# Mutating a helical minibinder against ribosomal protein uS7

The target was bacterial uS7, a protein of the small ribosomal subunit. Its binding site combined a helical stretch near the C terminus with nearby strands and a loop, offering charged, polar and aromatic side chains.

Target sequence: MRGKRAPKRDILPDPKYQSILLAKFVNYLMDSGKKTIAQDIVYGALENAAKKKGMDEIKLFEKVIETVRPAVEVRSRRVGGANYQVPMPVMGPRGNALAFRWLIEAARGRKGSAMKERLAAEFLDILEGVGGAMKKKEDTHRMAESNKAFAHFARRA

The starting minibinder had 66 residues and met the site with two helices.

Starting sequence: AKRRRRERRRLRKHLRLNKKNYRRQKRRYRRAKRKGDKKGARYARKLYRLYKQNQRVIRIFLRRLA

Predicted structure:
Amino acid sequence: MRGKRAPKRDILPDPKYQSILLAKFVNYLMDSGKKTIAQDIVYGALENAAKKKGMDEIKLFEKVIETVRPAVEVRSRRVGGANYQVPMPVMGPRGNALAFRWLIEAARGRKGSAMKERLAAEFLDILEGVGGAMKKKEDTHRMAESNKAFAHFARRA
Amino acid sequence: AKRRRRERRRLRKHLRLNKKNYRRQKRRYRRAKRKGDKKGARYARKLYRLYKQNQRVIRIFLRRLA
């Protein structure tokens, strides 16, 4: 080896909940390699939200991700000098990635409390069918529906 | 002719839907501006500009079917 370590396998499951999905979410939240801080935020948020809802923590997390992940998104395409938004189906890994980003963005945009509390509030809102991440999903789906006639152009160069 | 009429009706439906959603996002933008919500205003503006672009393209297709 030319000074490089062997490539690691795919991400290990989260050590507390044994969930690969949660481990990926922790990585999306992580800043500057500070995994323990990200874990504390996520574990605190799950414990808070799950206690309030009377749910298992990992079941709550899985429900939140499934609720937020989109089925479709839009891509910009050009026709005759004008741009339009073409609906495209979203495949599994990308759907999770979008859900993670939207949840984290929404939580970071909340005011006034520690990040674990803001993330818990977002999780609880998602379970009630509201929240910033849910708004993002709804906006995306609404635009995709408005352009359903253009779906066939997604496969063309 | 029958196929062209059906296609034209579908495009007009989507044109109306894009106009409706443009207005929805324009109202959202105005509310965000009044509240001093700069991020919300920028996001709503991005959305209504996209709905406006969609309308332009639909009109191009309608012209080609005329």
């Amino acid at each position: 080896m030319r000074g490089k370590r062997a490539p690691k396998r795919d991400i290990l499951p989260d050590p507390k909940y044994q969930s690969i999905l949660l481990a990926k979410f922790v990585n999306y939240l992580m800043d500057s390699g500070k995994k323990t801080i990200a874990q504390d935020i996520v574990y605190g948020a799950l414990e808070n939200a799950a206690k309030k809802k009377g749910m298992d923590e990992i079941k709550l997390f899985e429900k939140v991700i499934e609720t937020v992940r989109p089925a479709v998104e839009v891509r910009s395409r050009r026709v005759g000098g004008a741009n339009y938004q073409v609906p495209m189906p979203v495949m599994g890994p990308r759907g999770n990635a979008l859900a993670f980003r939207w949840l984290i963005e929404a939580a970071r945009g909340r005011k006034g409390s520690a990040m674990k509390e803001r993330l818990a509030a977002e999780f609880l809102d998602i379970l009630e069918g509201v929240g910033g991440a849910m708004k993002k999903k709804e906006d995306t789906h609404r635009m995709a529906e408005s352009n359903k006639a253009f779906a066939h152009f997604a496969r063309r160069a | 002719a029958k196929r062209r009429r059906r296609e034209r009706r579908r495009l007009r439906k989507h044109l109306r839907l894009n106009k409706k959603n443009y207005r929805r996002q324009k109202r959202r933008y105005r509310r965000a501006k009044r509240k001093g919500d700069k991020k919300g205003a920028r996001y709503a503006r991005k959305l209504y500009r996209l709905y406006k672009q969609n309308q332009r393209v639909i009109r191009i297709f309608l012209r080609r079917l005329a």

All structures and binding effects described here were computed, not measured.

## L to Q at position 50

Relative to the starting design, L to Q at position 50 made the minibinder a better predicted binder. In helix 2, the glutamine lay against target Q85 and M143, just as the leucine had. An amide may suit this partly polar spot, but the contacts, with mixed gains and losses elsewhere, did not explain the improvement. This became the best design so far.

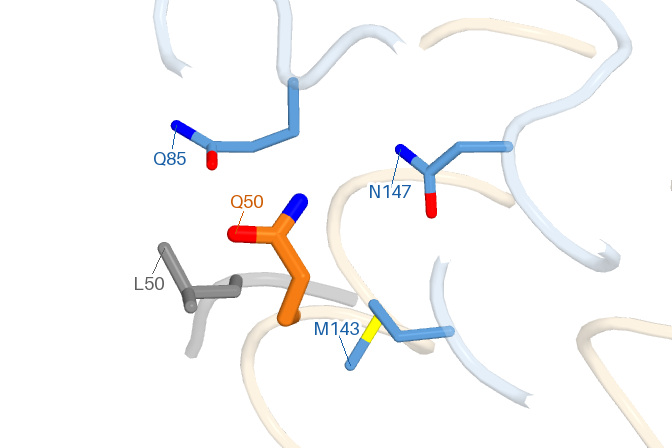
L to Q at position 50 near target Q85, M143 and N147, with the old side chain gray, the new one orange and target residues blue. Dashes in these pictures mark polar contacts in a single prediction; the text counts only contacts that most of the models share.

## Q to Y at position 25, Q to G at 53 and V to A at 57

Grafting Q to Y at position 25, Q to G at 53 and V to A at 57 onto the best design so far improved its modelled grip. In helix 1, Q25 had only grazed target D139, whereas Y25 rested on it and hydrogen-bonded to both D139 and R142. In helix 2, Q53 had lacked a lasting contact, while G53 brushed target A82, N83 and Y84. A57 kept the valine's contact with target Y84 but lost F150, and binder N54 gained packing on Y84. Smaller side chains may have let helix 2 settle against the strand, though no mutation could be credited alone. All three were carried forward.

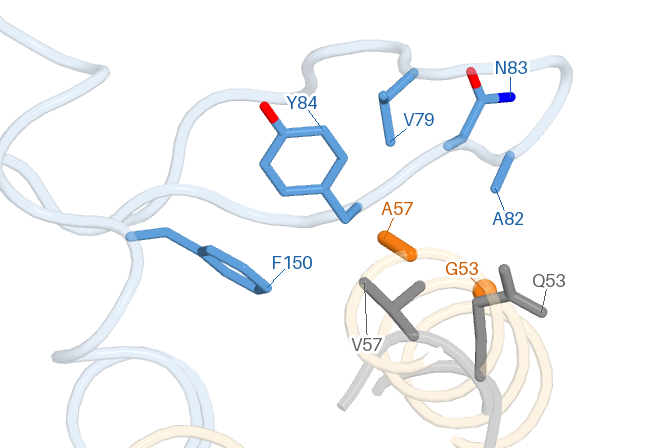
V to A at position 57 and Q to G at 53, with target V79, A82, N83, Y84 and F150.

## R to W at position 28

Introducing R to W at position 28 left predicted affinity about the same. This helix 1 residue traded its salt bridge with target D139 for packing against K135. Either the new contact compensated or the bridge had contributed little. R28 was retained.

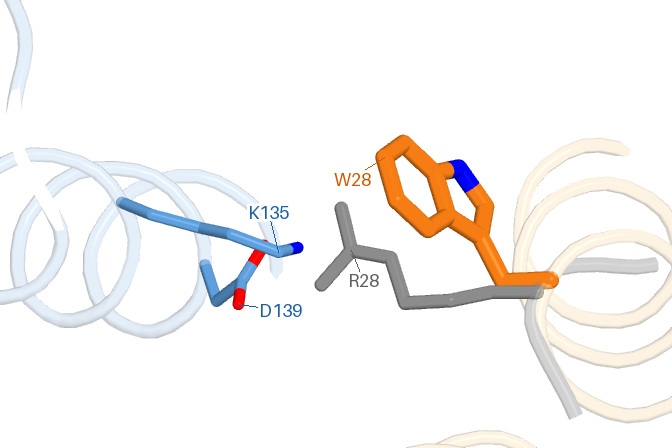
R to W at position 28, with target K135 and D139.

## R to M at position 28

For R to M at position 28, predicted binding came out flat. Methionine also gave up the bridge to target D139 and leaned on K135, suggesting that neither a charge nor a ring was required. The mutation was not kept.

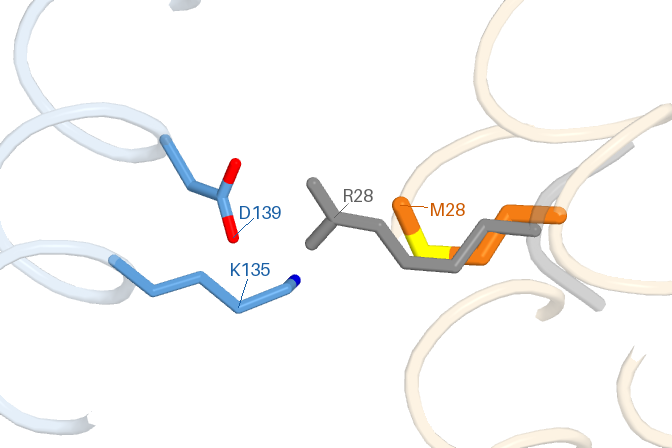
R to M at position 28, shown with target K135 and D139.

## L to Y at position 47

In the variant with L to Y at position 47, the modelled interaction was preserved. The helix 2 leucine had packed against target D139, and the longer tyrosine reached M143 as well. The added contact brought no clear benefit, so L47 stayed.

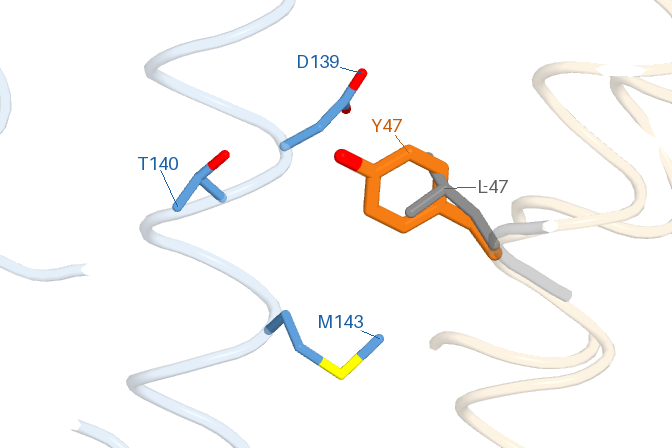
L to Y at position 47, with target D139, T140 and M143.

## R to I at position 64

R to I at position 64 was expected to leave binding as it was. Near the end of helix 2, arginine had only skimmed target V79 and G80, and isoleucine made no stable contact. There was apparently little to lose, and R64 remained.

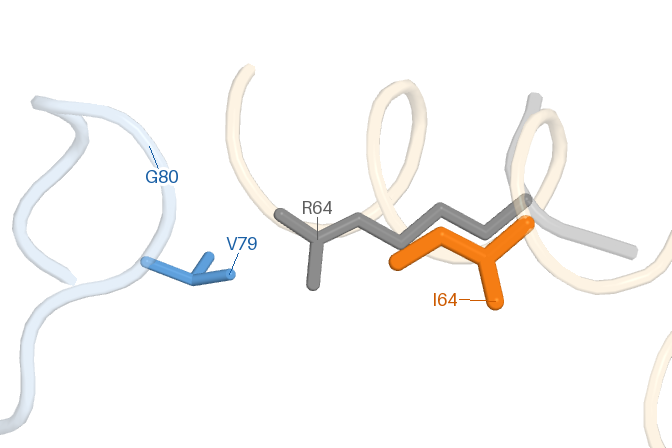
R to I at position 64, with target V79 and G80.

## L to F at position 17, N to K at 21 and N to E at 54

Compared with the best design so far, L to F at position 17, N to K at 21 and N to E at 54 gave a far poorer predicted binder. No reliable bound arrangement emerged, so only the old contacts could be read. In helix 1, L17 had packed on target S146, and N21 had hydrogen-bonded to S146 while lying against R142. In helix 2, N54 had packed on target Y84 and N147 and hydrogen-bonded to N147 and the Q85 backbone.

Lysine may have been repelled by target R142, and glutamate, unlike asparagine, cannot normally donate a side-chain hydrogen bond. The individual effects were not separable, and the design was dropped.

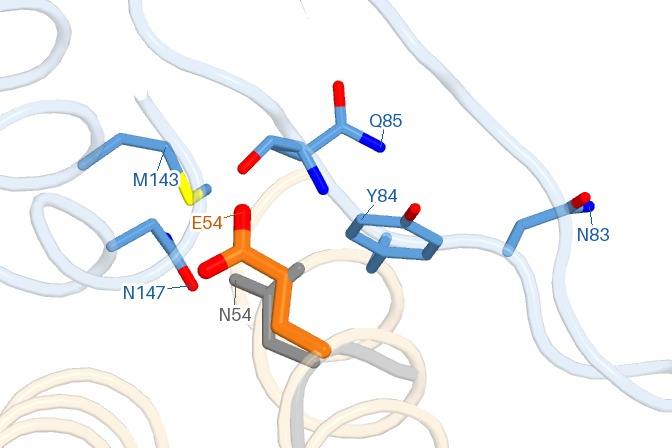
N to E at position 54, with the variant overlaid on the earlier design's pose beside target N83, Y84, Q85, M143 and N147.

## R to E at position 64

Placing R to E at position 64 on the best design so far left its computed grip unchanged. The faint contact with target V79 and G80 disappeared, as it had with isoleucine. Tolerance of a charge reversal suggested a peripheral position. The mutation was set aside.

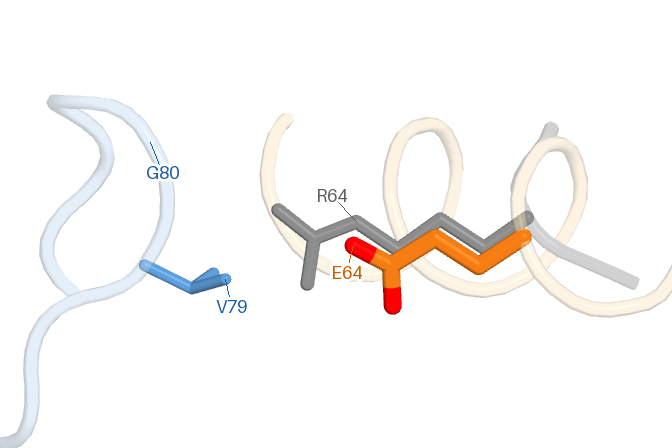
R to E at position 64, shown with target V79 and G80.

## L to E at position 17

Introducing L to E at position 17 had little effect on predicted affinity. Leucine's packing on target S146 gave way to marginal contact with E145 and S146, so that packing seemed dispensable. L17 was retained.

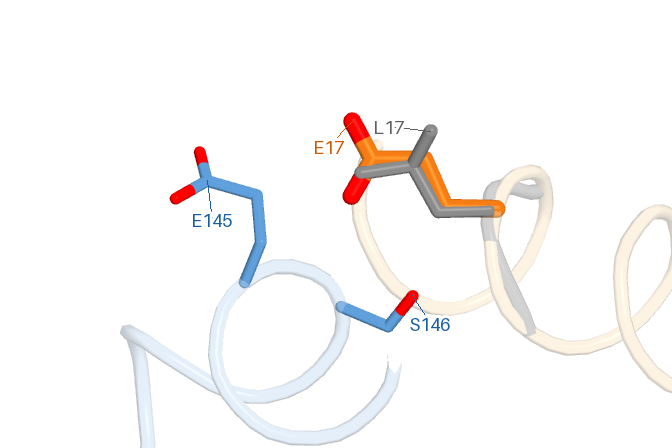
L to E at position 17, with target E145 and S146.

## L to K at position 17, L to V at 47 and G to M at 53

With L to K at position 17, L to V at 47 and G to M at 53, predicted binding was down. K17 still packed on target S146 and added a salt bridge to E145. The shorter V47 lost target D139 and hardly reached M143. M53 grazed target A82 and N83, but no longer Y84. Lost packing at 47 or added bulk at 53 may have outweighed the bridge, though neither was tested alone. None was kept.

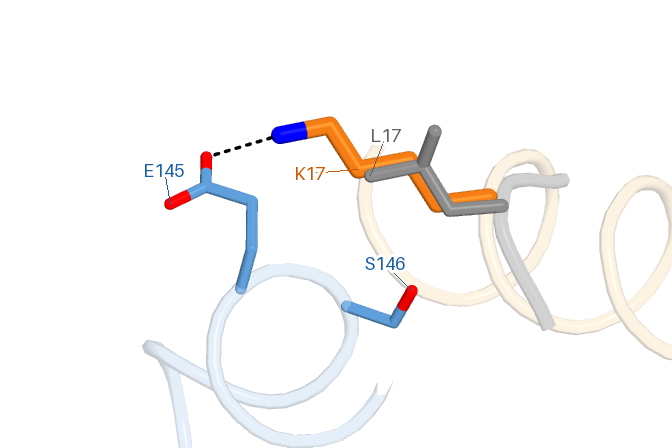
L to K at position 17, with target E145 and S146.

## Y to M at position 25

In the variant with Y to M at position 25, the computed interaction held roughly steady. Methionine lost the tyrosine's hydrogen bonds to target D139 and R142 and found no lasting partner. Those bonds may have been worth little more than the bonds to water they replaced. Y25 stayed.

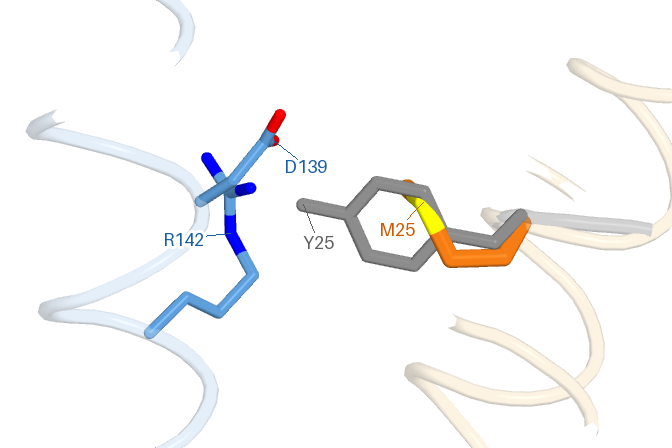
Y to M at position 25, with target D139 and R142.

## R to N at position 28

R to N at position 28 was expected to leave binding essentially unaltered. Asparagine lost the salt bridge to target D139 without a replacement contact. This suggested that the bridge was minor, and that tryptophan and methionine had needed little compensation from target K135. R28 remained.

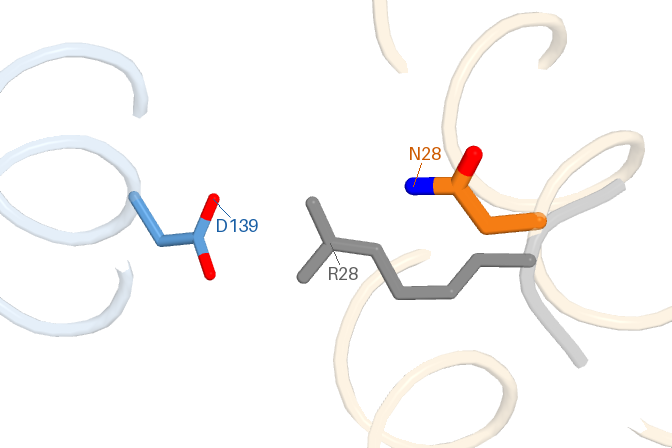
R to N at position 28, with target D139.

## Y to Q at position 25

Relative to the best design so far, Y to Q at position 25 gave an equivalent predicted binder. The restored glutamine lost the hydrogen bonds to target D139 and R142 and merely brushed D139. The earlier joint gain therefore probably came from G53, A57 or both. The reversion was not adopted.

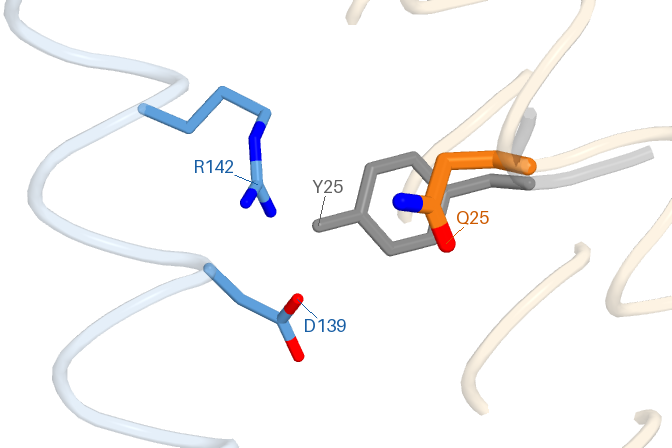
Y to Q at position 25, shown with target D139 and R142.

## R to K at position 10

Grafting R to K at position 10 onto the best design so far did not appreciably change its modelled grip. This helix 1 residue kept its charge, while its packing on target A149 faded to a light touch. That contact appeared minor, and R10 stayed.

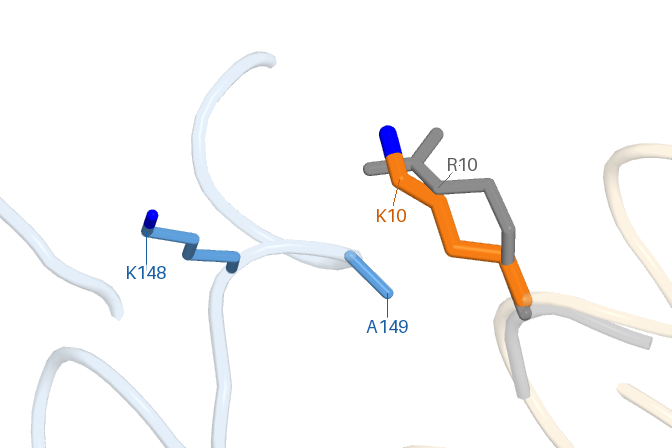
R to K at position 10, with target K148 and A149.

## L to F at position 11, N to D at 54 and F to E at 61

Introducing L to F at position 11, N to D at 54 and F to E at 61 sharply decreased predicted affinity. The binder shifted, and none of the new residues held a stable contact. L11 in helix 1 had only grazed target A149 and F150. In helix 2, however, N54 had linked the target's Q85 backbone and N147, and F61 had nestled against target V79, Y84, F150 and F153. Binder H14 and N18 also lost their hydrogen bonds to the target S146 backbone.

Losing an amide donor and putting a charge against a hydrophobic patch were both plausible causes. The design was discarded.

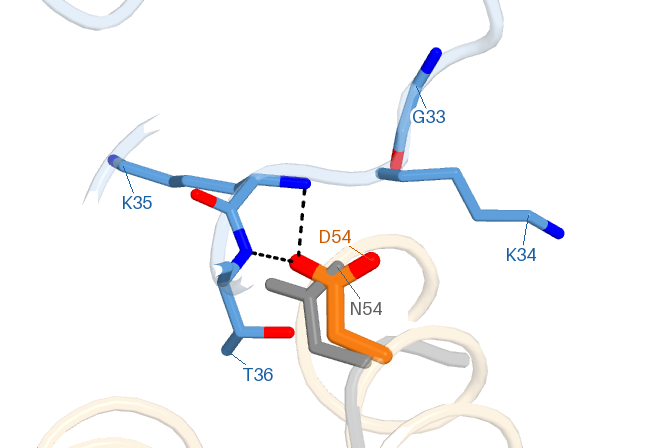
N to D at position 54, with the old binder overlaid on the new pose beside target G33, K34, K35 and T36.

## A to S at position 57, I to D at 58 and R to N at 64

For A to S at position 57, I to D at 58 and R to N at 64, predicted binding was far down. S57 kept the packing on target Y84 and added hydrogen bonds to Y84 and the N83 backbone. D58 lay against target F150, as isoleucine had, while N64 lost the faint contact with V79 and G80. Binder N18 lost its hydrogen bond to target S146, and Q50 its packing on Q85.

Since position 64 had tolerated other changes, the likeliest cause was the cost of stripping water from aspartate beside an aromatic ring. A contribution from serine could not be excluded. None was carried forward.

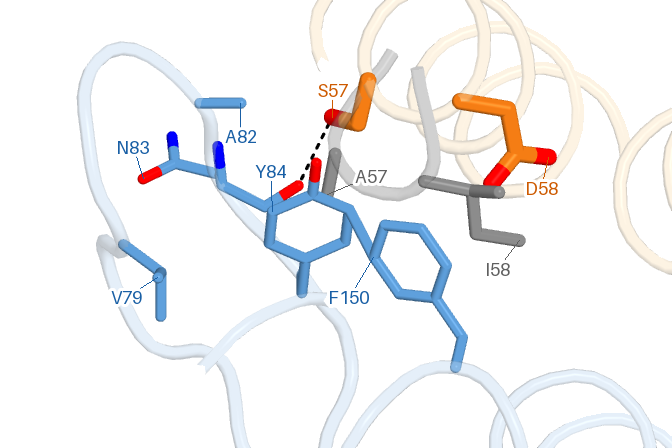
A to S at position 57 and I to D at 58, with target V79, A82, N83, Y84 and F150.

## I to M at position 58

In the variant with I to M at position 58, the predicted interaction was maintained. Methionine kept a nonpolar contact with target F150 and also reached N147. Binder H14 gained packing on target N147 but lost its hydrogen bond to the S146 backbone. The result was consistent with a preference for nonpolar side chains at 58, and I58 was retained.

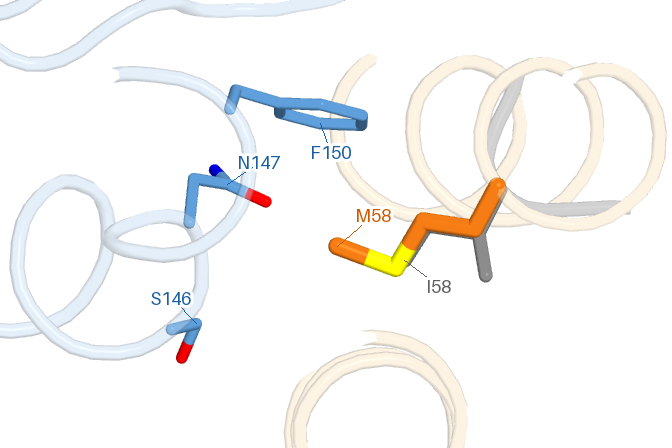
I to M at position 58, with target S146, N147 and F150.

## The final design

The best design overall carried Q to Y at position 25, L to Q at 50, Q to G at 53 and V to A at 57. It was predicted to bind far better than the start, with a confidently modelled interface.

Final sequence: AKRRRRERRRLRKHLRLNKKNYRRYKRRYRRAKRKGDKKGARYARKLYRQYKGNQRAIRIFLRRLA

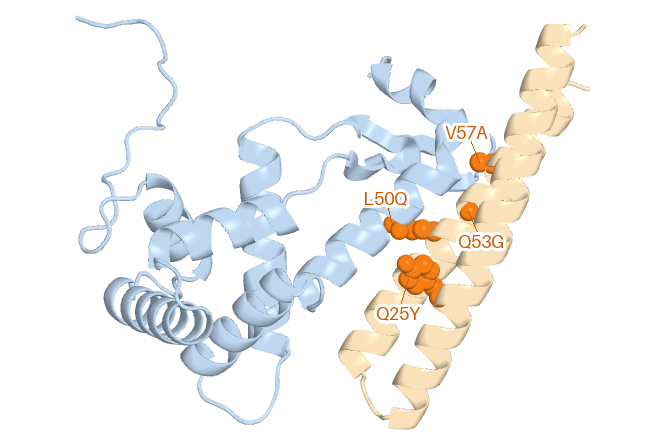
The whole final complex, with the target pale blue, the binder pale orange and side chains that differ from the start as orange spheres.

## What uS7 wants from a binder

The predictions favored nonpolar side chains on the patch formed by target V79, Y84, F150 and F153, with phenylalanine at binder position 61 and isoleucine or methionine at 58. Beside the target strand, they favored small residues at 53 and 57 as a pair, and glutamine over leucine at 50. Leucine or tyrosine served at 47.

Neutral hydrogen-bonding groups appeared to hold the rest, with binder N54 linking target Q85 and N147, and binder H14, N18 and N21 engaging target S146. Binder Y43 and Y51 also bonded to target D139 and M143, respectively, but were never varied. Binder positions 10, 17, 25, 28 and 64 tolerated the single mutations tried.

The predictions argued against acidic residues at binder positions 54, 58 and 61, and lysine at 21, although each was seen only alongside other mutations. A new salt bridge or hydrogen bond did not by itself signal better predicted binding.